Biochemist: The target is an aminoglycoside phosphotransferase domain-containing protein, or possibly one domain of it, and the design is a 64-residue minibinder.

Target sequence: MESTYKTRLTSEQLDSIVQQHFNTGIQEYKEMTDGWANHAYFITKNDGQMVVLKIAPSNGIKLMRCEQHVMVAEVEALRLAAELQGVPVPRVLAYDPSLTQVPAEYFIMEYMPGAPYNKVKDQYSVEEQQSIEQQLGVYNRRINEIKGERFGYFSEKKPKYTTWKEAFLSLMDDMLADSKAAGVEFSIRYEELERLIQQKSDVLDDVKEPVLVHWDLWDGNVFVEAGKITAIIDFERSLWADPLMEHYFSHFNNTSGFLKGYGRAVTTESERKRRSLYDLYFDLALRIECPYRQYDNKEHIQWTIDNLEEGIKRFQSS

Starting binder: MELTDEFFADNTKDELEFIFNELLKHDDDEAKEFLRALKKYADDTGDEEYTQLYLRFQYDYYRR

The two are predicted to dock like this:
Amino acid sequence: MESTYKTRLTSEQLDSIVQQHFNTGIQEYKEMTDGWANHAYFITKNDGQMVVLKIAPSNGIKLMRCEQHVMVAEVEALRLAAELQGVPVPRVLAYDPSLTQVPAEYFIMEYMPGAPYNKVKDQYSVEEQQSIEQQLGVYNRRINEIKGERFGYFSEKKPKYTTWKEAFLSLMDDMLADSKAAGVEFSIRYEELERLIQQKSDVLDDVKEPVLVHWDLWDGNVFVEAGKITAIIDFERSLWADPLMEHYFSHFNNTSGFLKGYGRAVTTESERKRRSLYDLYFDLALRIECPYRQYDNKEHIQWTIDNLEEGIKRFQSS
Amino acid sequence: MELTDEFFADNTKDELEFIFNELLKHDDDEAKEFLRALKKYADDTGDEEYTQLYLRFQYDYYRR
């Protein structure tokens, strides 16, 4: 899907940015137009080295609350993750929130080799896929070993909470408020869904320690080359949270090796009940992003409606 | 292939998953047709297991 909200830079603006941060010029660059919010430039500097510049959406774009301040969140999360030994994440080379060079925030990171796993997965045997997915489980556990002091969105510009229950209910309240503002309807009333969420929320008290959660670590955010993971990217939705919020614990998990590498499965009643809350949140996010990102594919939109309907049924019976 | 009610009834969930994953690899138009037929079958029968299968396969198609 193509977004109309991407910020585009002129070659003069790119030259100025690269000159400021690297004291050199640009040999060539390529604009990457994939995805909703991934407006980026692959830049080859005059020394032959590549970097990636990511740029925030234009000012004045209405965002879901969970999509606000995601660039500062990504920079902070990447800096922490880069301290992990042996986990392949890009180093942040520069971050400019000042709006002085260009009228948008941007940051620059290392170029990482490889290709997105979702695009090359079928080139690997079943055994190679299981090995890659086991590596992913190991890396996701390593990321979740980074501890925080309080729960919530990663950005310093968002509120933090001393309990996971407060933080998660705030995330859900934000999602439901954004849903209501966009005119999204459910099979049950908003008040009933809110009541059920509150009624089932006491299991969240079992989570005591905030960890760095990537949130969006699906196959498209994993780079692979020669059967090895070469990069984990796109930390913009990072949270201080329960590690069971990670994507590969969701009802959409399509990996066969992840749980083995991670060394944990969803097994206790508390864990299953917490996952039911997190699955509902994910299904809501998929549905609600449709109006906010101005998707126009009717089949996709209908699928998100059907998926959320089924998700609410599962939640009611959990 | 013929995507009849008998096709969906005669194949296990695992067999349908294998077939769909092969279509994802090799034939986008047939993958779309498979999804449409699976949705119709799930809707016509009211079978929740086929509804779940459709929703998961559609997510995989979206994320391919």

Where do they meet?

Structural biologist: The site combines target helix residues, including His247, Phe282, Trp303 and the acidic Asp306 and Glu310, with loop residues such as Trp218 and Phe252. The binder approaches mainly through its fourth helix. All structures and binding changes here are computational predictions, not measurements.

Biochemist: Each round is compared with the best design so far, the parent sequence. What does Y59V do?

Structural biologist: It ranks far worse. The binder's Tyr59, on helix 4, nestles among the target's His247, Phe252, Phe282 and Trp303. With valine, the binder cannot be placed reliably. A small branched side chain probably cannot fill the space that the ring occupies.

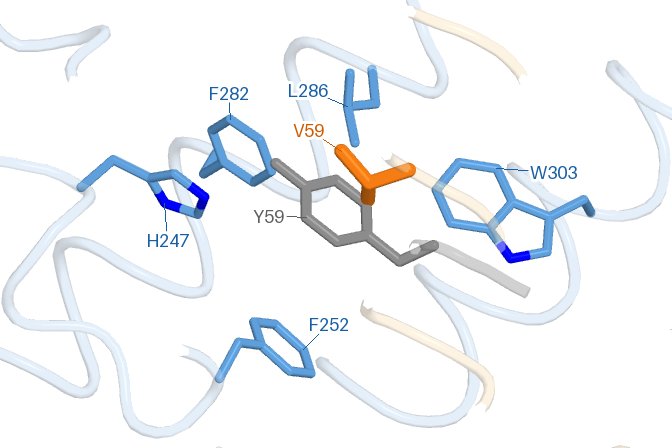
Y59V near target His247, Phe252, Phe282, Leu286 and Trp303, with the old side chain gray, the new one orange and target residues blue. Here and below, any dashes link polar atoms that lie close in one sampled model; only those that persist from model to model count as bonds in the text.

Biochemist: What about R64H, in the binder's terminal loop?

Structural biologist: Computed binding goes up sharply, and R64H joins the parent sequence. Arginine and histidine both make backbone hydrogen bonds to the target's Asn118 and Lys119, so the contacts don't explain the gain.

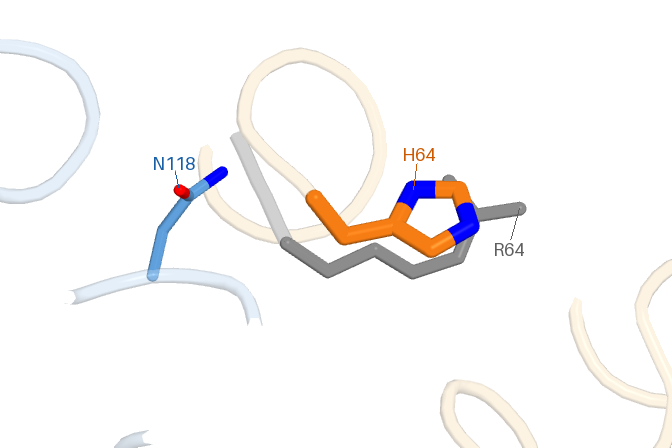
R64H beside target Asn118.

Biochemist: And L55H, on helix 4?

Structural biologist: It is predicted to be strongly deleterious in this parent sequence. The binder's Leu55 lies against the target's Asp306, Asn307 and Glu310, with a backbone hydrogen bond to Trp303. The histidine variant has no dependable modelled arrangement, so I can't say what the ring does in their place.

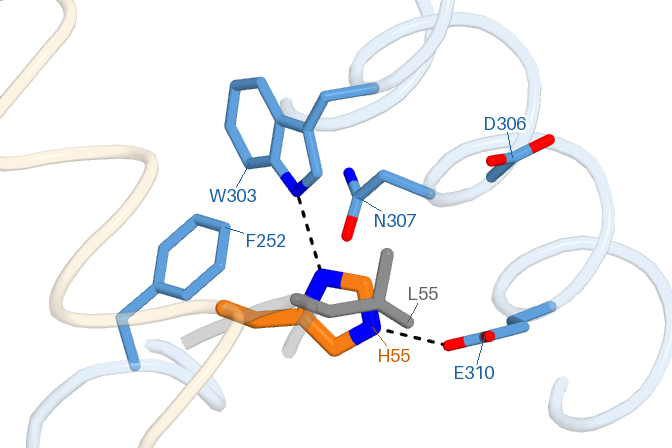
L55H with target Phe252, Trp303, Asp306, Asn307 and Glu310.

Biochemist: How does R36A/Y59F fare?

Structural biologist: The pair ranks far worse. In the parent sequence, Arg36 on helix 3 forms a salt bridge with the target's Glu299, while binder Tyr59 hydrogen-bonds to target His247 amid its aromatic neighbours. The edits remove a charge and a hydroxyl, and the binder's placement becomes uncertain. Either loss could matter, and this round can't separate them.

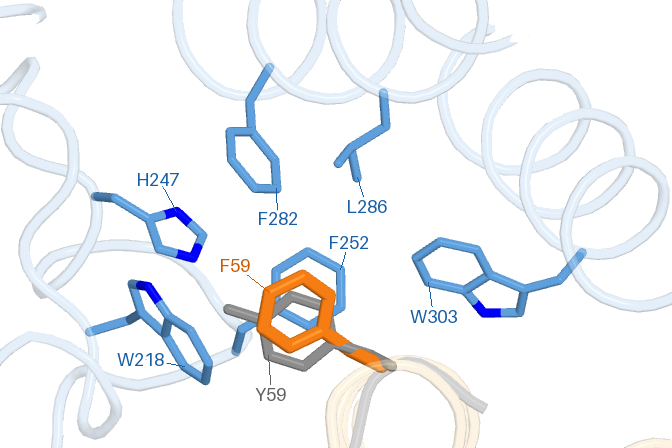
Y59F among target Trp218, His247, Phe252, Phe282, Leu286 and Trp303.

Biochemist: What happens with Q58R?

Structural biologist: Computed binding drops steeply. Gln58, on the binder's helix 4, rests against the target's Trp303. Arginine keeps that contact and adds a hydrogen bond to target Asn307 and a salt bridge to Glu310, but the whole binder shifts. Its Arg36 and Lys39 lose their salt bridges to target Glu299 and Asp306, and its Gln52 loses a hydrogen bond to Glu310. New contacts form at target Lys121 and Val126, while binder Glu22 nears the like-charged target Asp122. The gains apparently don't repay the losses.

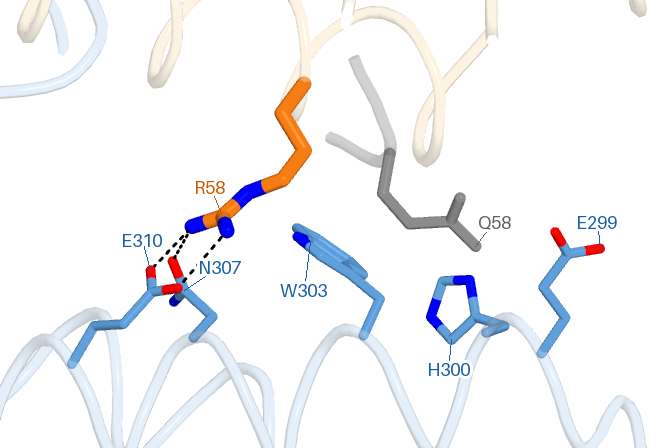
Q58R with target Glu299, His300, Trp303, Asn307 and Glu310.

Biochemist: And L55Y/R63Y, both on helix 4?

Structural biologist: Together they are predicted to impair binding severely. Binder residue 55 leaves its patch around target Asn307 for His251 and Phe252, hydrogen-bonding to Arg314. Binder residue 63 trades the target's Asn118 and Trp218 for Leu286, His300 and Trp303. Again the binder moves, losing the same links from its Arg36, Lys39 and Gln52. The rings may not fit the original arrangement, though neither can be blamed alone.

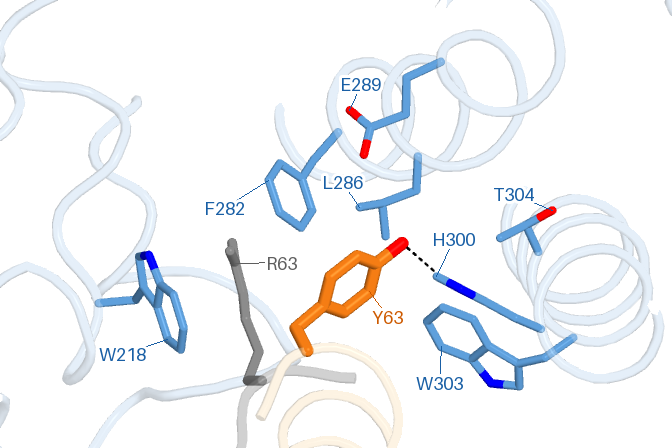
R63Y with nearby target residues including Trp218, Leu286, His300 and Trp303.

Biochemist: What does L55M give?

Structural biologist: It ranks worse. Methionine keeps the backbone hydrogen bond to the target's Trp303 and still touches Asp306 and Asn307, but leans on Trp303 in place of Glu310. Binder Lys39 loses its salt bridge, and binder Glu22 approaches target Asp122. Side-chain shape here may influence how the other helices sit.

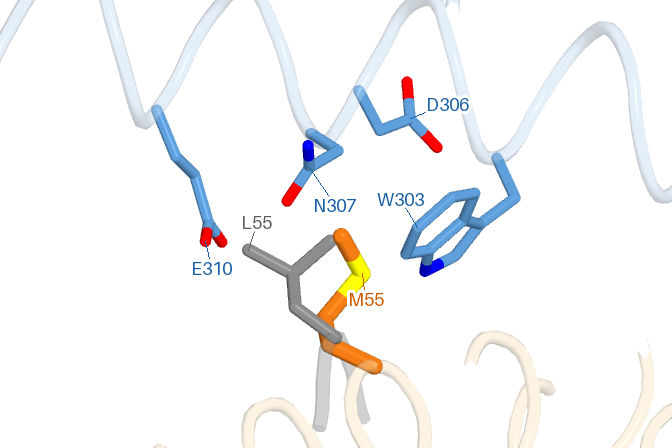
L55M against target Trp303, Asp306, Asn307 and Glu310.

Biochemist: How about R36H?

Structural biologist: Computed binding goes down. The salt bridge from binder Arg36 to target Glu299 disappears, and histidine finds no lasting partner, although binder Leu55 gains contact with target Trp303. Being shorter and mostly uncharged, histidine is presumably a poor substitute opposite a carboxylate.

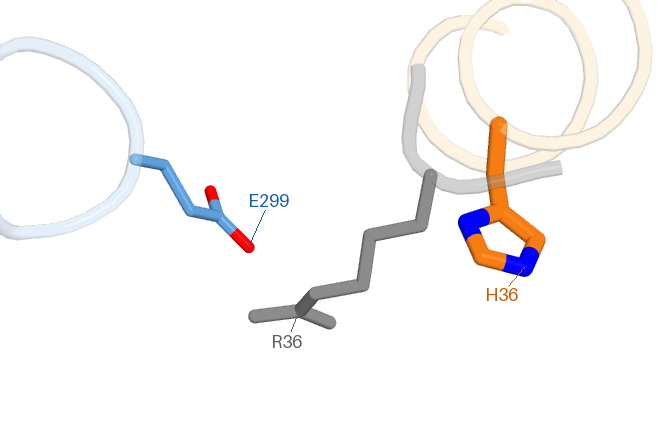
R36H near target Glu299.

Biochemist: And E17Q/R36A?

Structural biologist: That combination is predicted to be deleterious. Binder residue 17, on helix 2, has no consistent contact with the target before or after, while alanine at 36 gives up the bridge to target Glu299. That loss is a plausible cause, as with R36H, but E17Q could contribute.

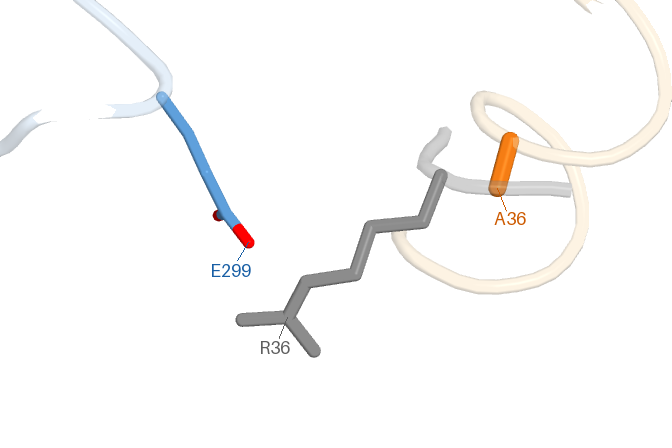
R36A near target Glu299.

Biochemist: What comes of D60H?

Structural biologist: It ranks better and is carried forward alongside R64H. Asp60, on the binder's helix 4, has no stable partner on the target, whereas histidine hydrogen-bonds to the backbone of target Phe252. Binder Leu55 also gains contact with target Trp303. The new link to the loop may explain the improvement. Binder Arg36 loses its salt bridge, so a design can advance without it.

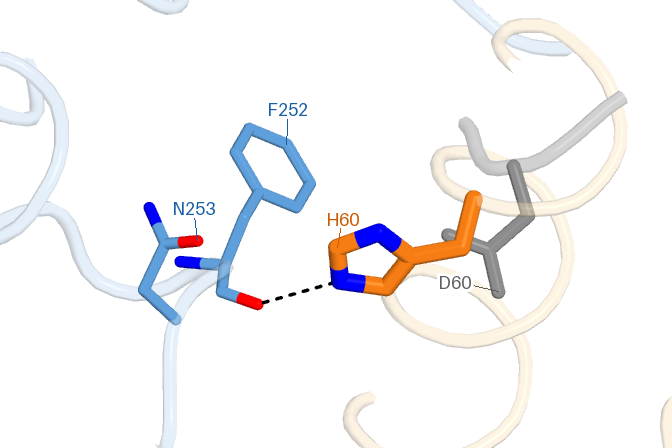
D60H beside target Phe252 and Asn253.

Biochemist: What about E22Y, on helix 2?

Structural biologist: It is predicted to impair binding. Neither glutamate nor tyrosine at this binder position engages the target consistently, so the contacts offer no explanation.

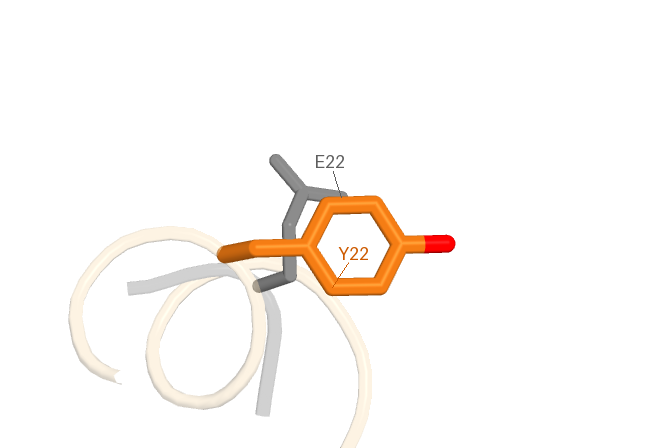
E22Y, with no target residue close enough to be drawn.

Biochemist: And R63M?

Structural biologist: That ranks worse. Like the binder's Arg63, methionine makes a backbone hydrogen bond to target Asn118 and lies against Trp218. Losing the positive charge might matter, but the unchanged contacts don't show how.

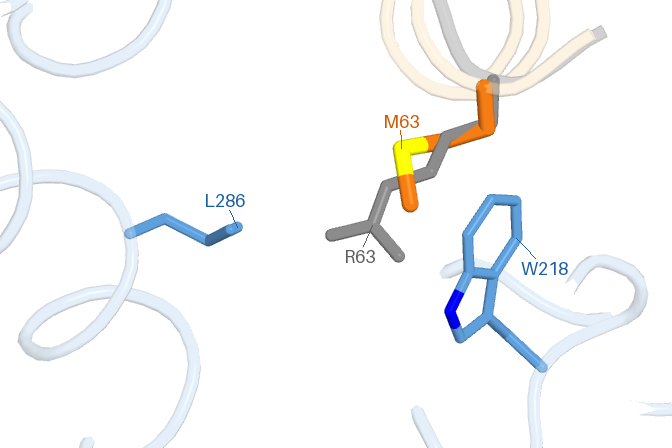
R63M with target Trp218 and Leu286.

Biochemist: How does Q52H/L55H come out?

Structural biologist: Computed binding goes up, and both helix 4 edits enter the parent sequence. Binder Gln52 touches and hydrogen-bonds to the target's Glu310. His52 instead bonds to target His251 and fits against His251, Glu310 and Arg314. Binder His55 hydrogen-bonds to target Trp303 and keeps leucine's contacts with Asp306, Asn307 and Glu310. Elsewhere, binder Glu17 gains a hydrogen bond to target Asn254, and binder Tyr59 swaps its bond to target His247 for close contact with His247 and Leu286.

L55H alone ranks far worse in the earlier parent sequence, so context seems to matter. His52, His60 or both may help accommodate it, but neither of this round's edits can take sole credit.

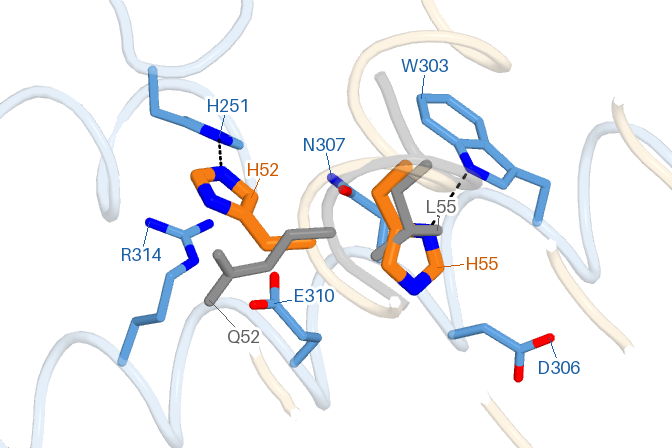
Q52H/L55H with target His251, Trp303, Asp306, Asn307, Glu310 and Arg314.

Biochemist: What does H52N do?

Structural biologist: It is predicted to be deleterious. Asparagine still touches the target's His251 but loses the hydrogen bond to it, along with the contacts to Glu310 and Arg314. The bond between binder Glu17 and target Asn254 also goes. The smaller amide probably cannot span this patch as the ring does.

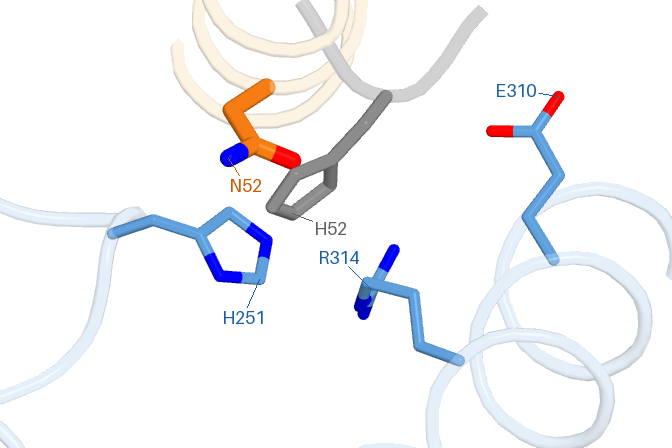
H52N near target His251, Glu310 and Arg314.

Biochemist: Which design ranks best overall?

Structural biologist: The one carrying Q52H/L55H/D60H/R64H. It ranks far better than the start, and its interface is predicted with confidence.

Its sequence: MELTDEFFADNTKDELEFIFNELLKHDDDEAKEFLRALKKYADDTGDEEYTHLYHRFQYHYYRH

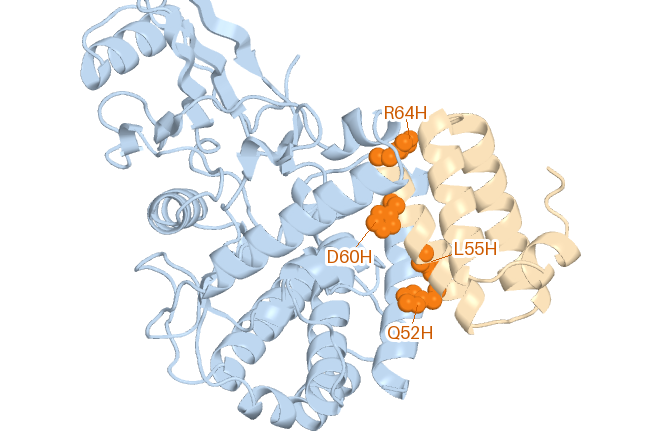
The whole final complex, with the target pale blue, the binder pale orange and side chains that differ from the start as orange spheres.

Biochemist: So what does this target want from a binder?

Structural biologist: The predictions favor an interface carried by helix 4. The binder's Tyr59 sits in the largely aromatic cluster around target Phe252, Phe282 and Trp303, while its Tyr54, Gln58 and Tyr62 also flank Trp303. Around that core, they favor rings that can hydrogen-bond: binder His52 toward target His251, paired with binder His55 toward target Trp303, and binder His60 toward the target's Phe252 backbone. At the binder's tail, arginine is preferred to methionine at 63 and histidine to arginine at 64, for unclear reasons.

On the binder, they disfavor valine at 59, asparagine at 52, tyrosine at 22, and methionine or histidine at 55 without the neighbouring edits. Every variant replacing Arg36 also ranks worse, although its salt bridge is absent from the best design. Above all, new contacts need weighing against the whole interface: Q58R and L55Y/R63Y both make some, yet they displace the binder and computed binding falls sharply.